Reshaping a nanobody against a DUF493 domain

The starting design is a nanobody set against a DUF493 domain-containing protein from an unclassified Bacteroidota bacterium. Its CDR2 loop lies across the target's helices, while CDR3 reaches toward a neighbouring loop. Every complex here is a computer model, and every outcome is a prediction with no measurement behind it.

Target sequence: MESKSLDYNNLLFHLVKDFSWPNEYMFKFIVPFDVSSLNELKALFHSKAKVSHRESKNGKYISLTALQIMENPDEVIEIYLKAEKIKDIIAL

Starting nanobody: QVQLVESGGGLVQAGGSLRLSCAASGRTSSVYSYGWFRQAPGKERDIVAAILTKTRVTYYADSVKGRFTISRDNAKNTVYLQMNSLKPEDTAVYYCNALYYDGLKGESSESWGQGTQVTVSS

A model of the two together, with the target as the first chain:
């Protein structure tokens, strides 16, 4: 597996216990600095999402933040599962 | 709204096994999470396990990891908790929980069963 797996046990605990739904959920990811990785990541979010990104000071990585209205924990988990397929991605 | 009825509790010796069932009825198509919680005397109700209905991602409390398994039979609208290698510390009332989208409120709501007693003797 080219990217590290998210700890879904802890994530699910927080999504169920600490949030109410629907919720404007904040996603944070780091990917390698290339157009393909950034485009794959942006495609996970719908057009109404508030997406921003910046490159690292050394130019090797892109940090992306997305704010999207999510209806339930399942939809959040689905985005993380899709994101895991992106090479060398880190979920924060 | 969603109604939940637990069953399968009882008295068992340490090291034994039990399988709890939670029958769900009503607007079950709107449920996005089922869970098992437990409450020992004088303690707060604590989460034991949970399962998401679409992705089937699961959660387990550290104290039960590797011993308990949550599962779901969609055709029967039933959630199970298989409890193996039971310890006296597992003695509690076990409650089924459902989290669902309430279209009338436009927000999440939850339902609880009445609970089923599990007693593990040493």
């Amino acid at each position: 597996m080219e990217s590290k797996s998210l700890d879904y046990n802890n994530l699910l605990f927080h999504l169920v216990k600490d949030f109410s739904w629907p919720n404007e959920y904040m996603f944070k990811f780091i990917v390698p600095f290339d157009v393909s990785s950034l485009n794959e990541l942006k495609a996970l979010f719908h057009s109404k999402a508030k997406v921003s990104h910046r490159e690292s000071k050394n130019g090797k990585y892109i940090s992306l933040t997305a704010l999207q209205i999510m209806e339930n924990p399942d939809e959040v988990i689905e985005i993380y599962l899709k994101a895991e397929k992106i090479k060398d991605i880190i979920a924060l | 709204q969603v109604q939940l009825v637990e069953s399968g509790g009882g008295l068992v010796q340490a090291g034994g096994s039990l399988r709890l069932s939670c029958a769900a009825s009503g607007r079950t198509s709107s449920v996005y999470s089922y869970g098992w919680f437990r409450q020992a005397p004088g303690k707060e109700r604590d989460i034991v396990a949970a399962i998401l209905t679409k992705t089937r991602v699961t959660y387990y409390a550290d104290s039960v990891k590797g011993r308990f398994t949550i599962s779901r039979d969609n055709a029967k609208n039933t959630v199970y908790l298989q409890m193996n290698s039971l310890k006296p510390e597992d003695t509690a009332v076990y409650y089924c929980n459902a989290l669902y989208y309430d279209g009338l409120k436009g927000e999440s709501s939850e339902s609880w069963g009445q609970g089923t007693q599990v007693t593990v003797s040493s």

Numbering runs sequentially along each chain, without an antibody scheme. The binder's L52, V57 and Y59 cover a greasy patch formed by the target's L12, F13 and I77, and the binder's K54 and T55 meet the acidic D74 and E78. In CDR3, S108 hydrogen bonds to the target's W21. Mutations are always in the binder, and each round is compared with the parent sequence, the best design so far.

Round 1 makes V57F in CDR2, where valine touches only the target's I77. The variant is expected to be a stronger binder and becomes the parent sequence. Phenylalanine reaches the target's Y8, L12, I77 and L81, while its CDR2 neighbours give up a little contact. The ring probably covers a hydrophobic surface too wide for valine.

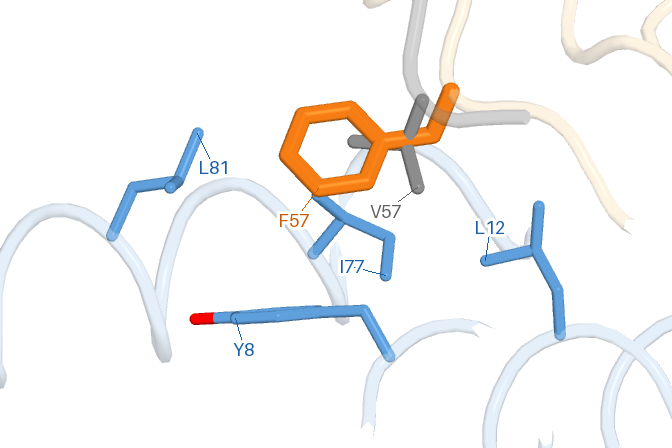
V57F beside the target's Y8, L12, I77 and L81, with the old side chain gray, the new one orange and target residues blue. The close-ups each come from a single predicted structure, whose polar contacts are dashed; the text follows the consensus of the predictions, so the two can differ.

Round 2 tries T55N. This CDR2 threonine hydrogen bonds to the target's D74 through both backbone and side chain, and rests against I77. Predicted affinity falls sharply, and the model finds no reliable placement for the binder. Asparagine is polar too, but probably cannot reproduce threonine's compact pairing of a hydroxyl for the acid and a methyl for the greasy surface.

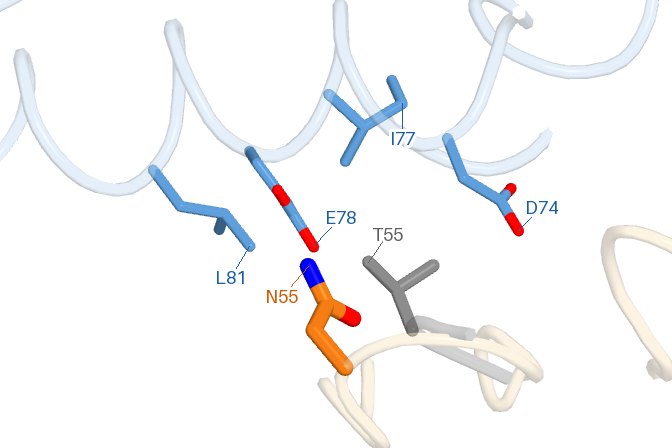
T55N with the target's D74, I77, E78 and L81.

Round 3 combines S30G + S33A + K54R + Y101S. In CDR1, S30 has no lasting contact and S33 grazes the target's V16. K54 forms a salt bridge with E78, and Y101 leans on the target's P22. The calculation favors the set, which is carried forward. Arginine keeps the salt bridge and the backbone bond to D74, S101 only brushes W21 and P22, and the CDR1 contacts are unchanged. Nothing here clearly explains the gain.

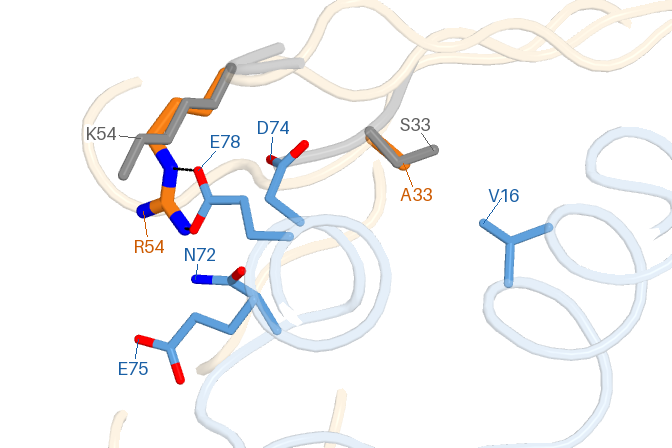
K54R and S33A with the target's V16, N72, D74, E75 and E78.

Round 4 brings Y32H + L99G + Y100T + D102E. Y32 now sits against the target's W21, N72 and P73, and L99 against V16, while Y100 and D102 have no stable partner. Predicted affinity rises substantially, making this the new parent sequence. H32 keeps N72 and P73, G99 lets go of V16, and T100 skims W21. E102 hydrogen bonds to the target's S20, and the binder's S101 pairs backbone to backbone with W21 as S108 loses a bond there. Smaller side chains may let CDR3 settle along the target loop, though no single mutation can take the credit.

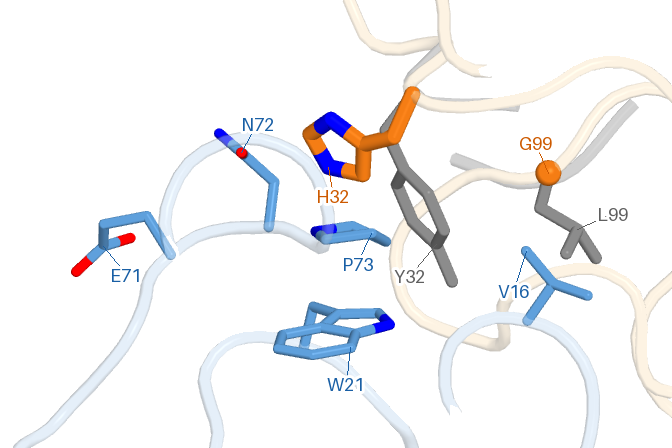
Y32H and L99G with the target's V16, W21, E71, N72 and P73.

Round 5 tests V31T + F57R + S101A + E110A. V31 and E110 make no regular contact, F57 covers the hydrophobic patch, and S101 pairs with the target's W21. The calculation strongly disfavors the variant and gives it no dependable pose. Putting a charged arginine among the target's L12, I77 and L81 is a plausible cause, although losing the serine hydroxyl could also matter.

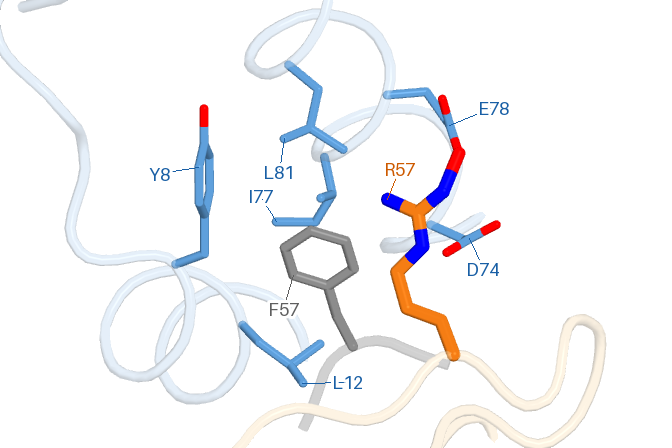
F57R with the target's Y8, L12, D74, I77, E78 and L81.

Round 6 introduces T53P + T58Q + G103A + K105F. T53 lightly touches the target's D74, T58 its N9 and L12, and G103 its V16, F19 and W21. K105 hydrogen bonds to K17 and S20 and lies against F19. This is expected to be a much weaker binder. The pose moves, Q58 bonds to the target's S3, and the other new residues find no steady partner. The bonds from the binder's S101, E102 and L104 disappear, suggesting that the CDR3 contacts depend on one another.

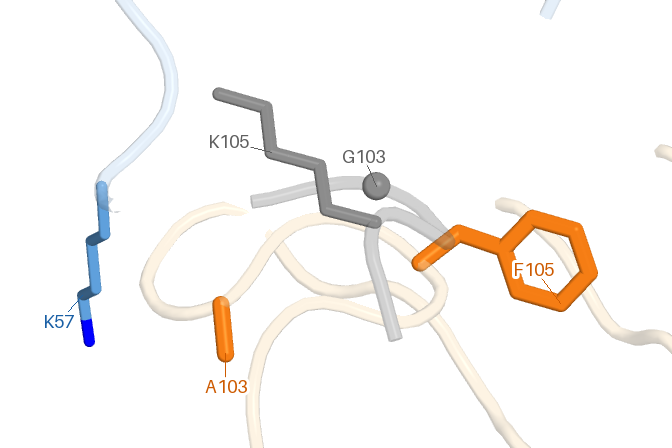
K105F and G103A, with the parent binder overlaid on the variant's pose and the target's K57 drawn.

Round 7 makes R54H + Y59I + L104M + K105Y. R54 holds the salt bridge to E78, Y59 covers the target's N9, L12 and F13, L104 packs and pairs its backbone with V16, and K105 grips the target loop. Predicted affinity drops steeply. Methionine preserves the V16 contacts, but H54 lacks the salt bridge, I59 misses N9, and Y105 merely rests on K17. The lost polar contacts probably add up.

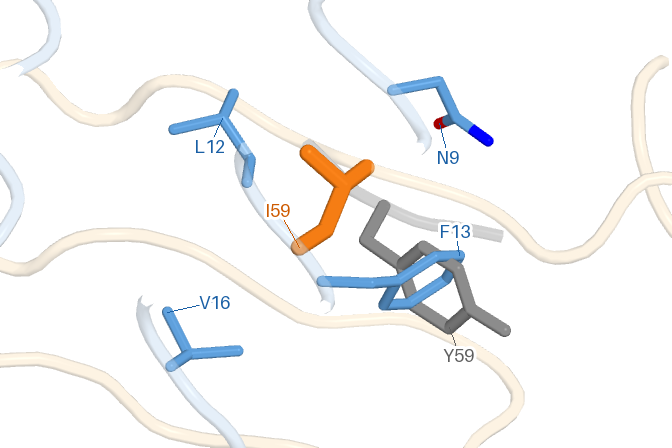
Y59I with the target's N9, L12, F13 and V16.

Round 8 tries T55Y + T58S + Y59W + L104V. T55 bonds to the target's D74, T58 barely meets the surface, Y59 lies on L12 and F13, and L104 holds V16. The set is heavily disfavored by the calculation, and no convincing complex emerges. Larger rings may crowd the CDR2 face. Trouble at position 55 would agree with round 2, but it is not isolated here.

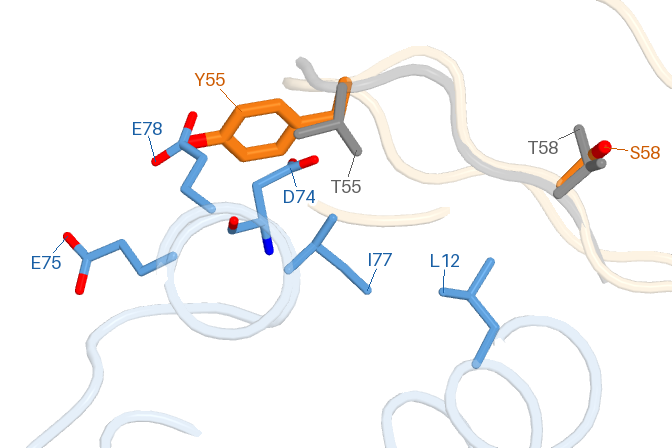
T55Y and T58S overlaid on the parent's pose, with the target's L12, D74, E75, I77 and E78.

Round 9 combines R56N + Y59I + S101D + E102T. R56 grazes the target's D74, Y59 spans N9, L12 and F13, and S101 and E102 bond to W21 and S20. The variant is expected to be a far weaker binder. D101 keeps the backbone pairing, but T102 loses the S20 bond and N56 has no stable contact. I59 trades N9 for V16, and the binder's R54 loses its salt bridge. New contacts with the target's K17 apparently do not compensate.

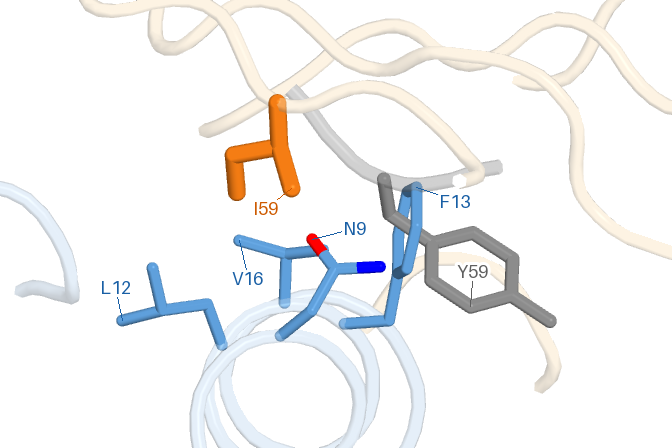
Y59I among the target's N9, L12, F13 and V16.

Round 10 changes one residue, S101V, at the backbone pairing with the target's W21. Predicted affinity falls a long way, and the binder has no trustworthy pose. Aspartate kept this pairing, so the bond itself does not require serine. Valine's greasy branch, right next to the backbone, may not fit the arrangement CDR3 has held since round 4.

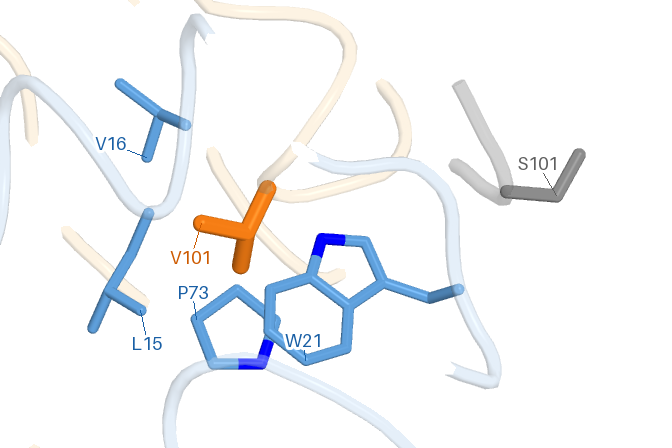
S101V overlaid on the parent's pose, with the target's L15, V16, W21 and P73.

Round 11 tests R56E + F57I + Y59F + G103P. R56 and G103 touch the target only lightly, while F57 and Y59 cover its hydrophobic patch. The calculation disfavors this by a wide margin. F59 reaches the target's V16 and I77 but loses N9, P103 meets D18 and F19, and E56 has no partner. I57 barely reaches I77 and L81, which fits round 1 in suggesting that a branched aliphatic side chain is too short here.

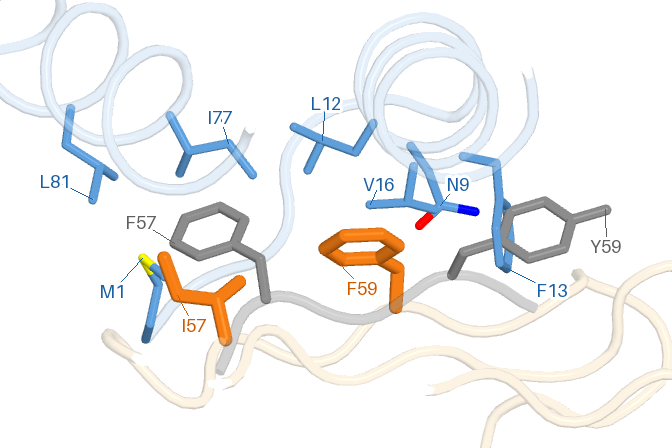
Y59F and F57I with the target's M1, N9, L12, F13, V16, I77 and L81.

Round 12 makes R54D alone, replacing the arginine that lies on the target's D74 and pairs with E78. The result is expected to be a much weaker binder, and the model cannot settle on a pose. The likely reason is electrostatic, since a negative charge now faces an acidic stretch of helix.

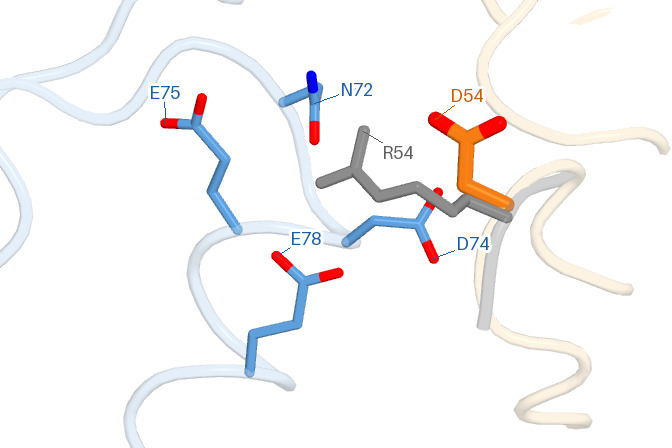
R54D overlaid on the parent's pose, with the target's N72, D74, E75 and E78.

Round 13 tries G103D, where glycine just brushes the target's V16, F19 and W21. Predicted affinity drops markedly. Aspartate finds no lasting contact, and the binder's E102 loses its bond to S20. Glycine may allow a close turn that side chains disturb, consistent with the disfavored sets containing alanine or proline here.

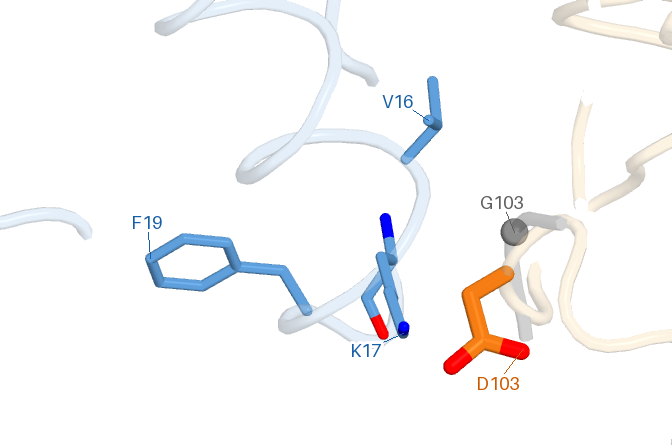
G103D with the target's V16, K17 and F19.

Round 14 brings R54K + T100I + S101G + L104K. R54 pairs with the target's E78, T100 skims W21, and S101 and L104 make backbone bonds to W21 and V16. The calculation strongly disfavors the combination. I100 now touches V16, but G101 and K104 lose those backbone bonds and K54 makes no salt bridge. Lysine formed that bridge in the starting design, so the disrupted CDR3 seems the likelier culprit.

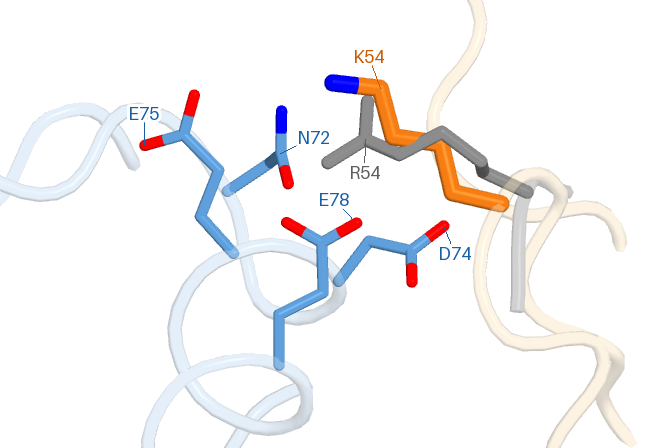
R54K with the target's N72, D74, E75 and E78.

Round 15 introduces R56K + S101G + L104I + K105R. R56 grazes the target's D74, S101 and L104 pair with W21 and V16, and K105 contacts K17, F19 and S20. These look like mild swaps, yet predicted affinity falls sharply. K56 behaves as before and G101 keeps its pairing, but I104 touches V16 without the backbone bond. R105 holds only K17, and the binder's E102 also releases S20. This loop seems to need exact shapes as well as similar chemistry.

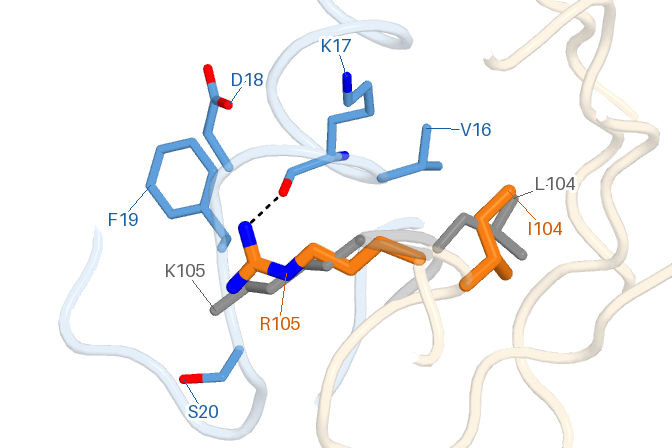
K105R and L104I with the target's V16, K17, D18, F19 and S20.

Round 16 makes L104E, replacing the leucine that packs on the target's V16 and bonds to its backbone. The variant is expected to be a far weaker binder. Glutamate has no steady contact, the binder's S101 exchanges its W21 pairing for a bond to E71, and the bonds from E102 to S20 and K105 to K17 vanish. Leucine probably anchors the loop through hydrophobic packing that a charged side chain cannot supply.

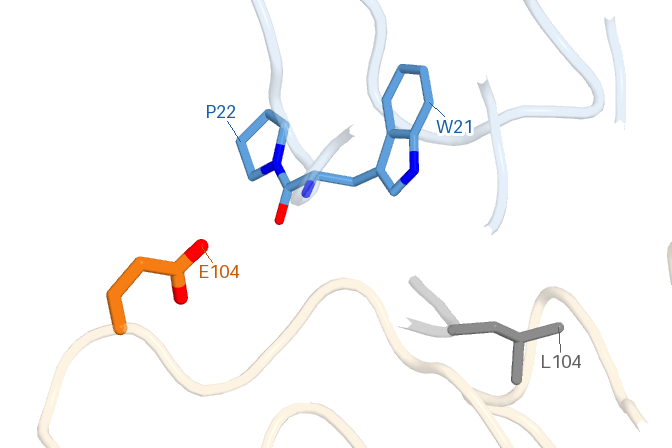
L104E, with the parent binder overlaid on the variant's pose and the target's W21 and P22 drawn.

The best design is the round 4 sequence, carrying S30G + Y32H + S33A + K54R + V57F + L99G + Y100T + Y101S + D102E. It is expected to be a much stronger binder than the start, and its interface is modelled with confidence.

Final nanobody: QVQLVESGGGLVQAGGSLRLSCAASGRTSGVHAYGWFRQAPGKERDIVAAILTRTRFTYYADSVKGRFTISRDNAKNTVYLQMNSLKPEDTAVYYCNAGTSEGLKGESSESWGQGTQVTVSS

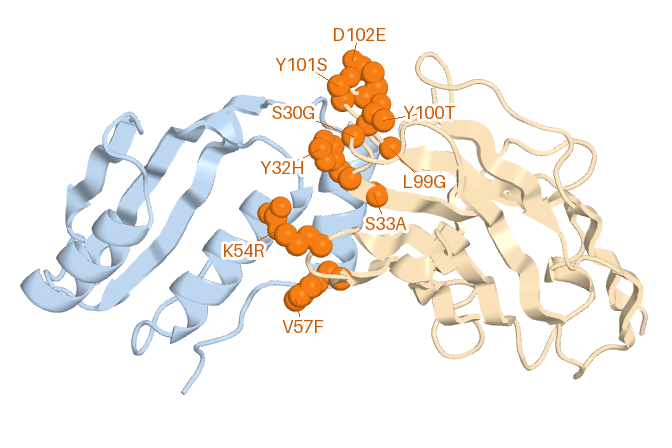
The whole final complex, with the target pale blue, the binder pale orange and the side chains that differ from the start as orange spheres.

On the target's helices, the predictions favor an aromatic ring at binder position 57, covering Y8, L12, I77 and L81, with the binder's L52 and Y59 extending that coverage. They favor threonine at 55 to bond with D74 and a long, positive side chain at 54 to meet E78. Along the target's stretch from V16 to W21, they favor a close-fitting CDR3: a small serine at 101 for backbone pairing, glutamate at 102 for S20, glycine at 103, leucine at 104 on V16, and lysine at 105 for K17, F19 and S20.

The clearest things to avoid, each disfavored on its own, are an acid at binder position 54, 103 or 104, asparagine at 55 and valine at 101. The preferences at 59, 102 and 105 are less certain, because those positions only change alongside others.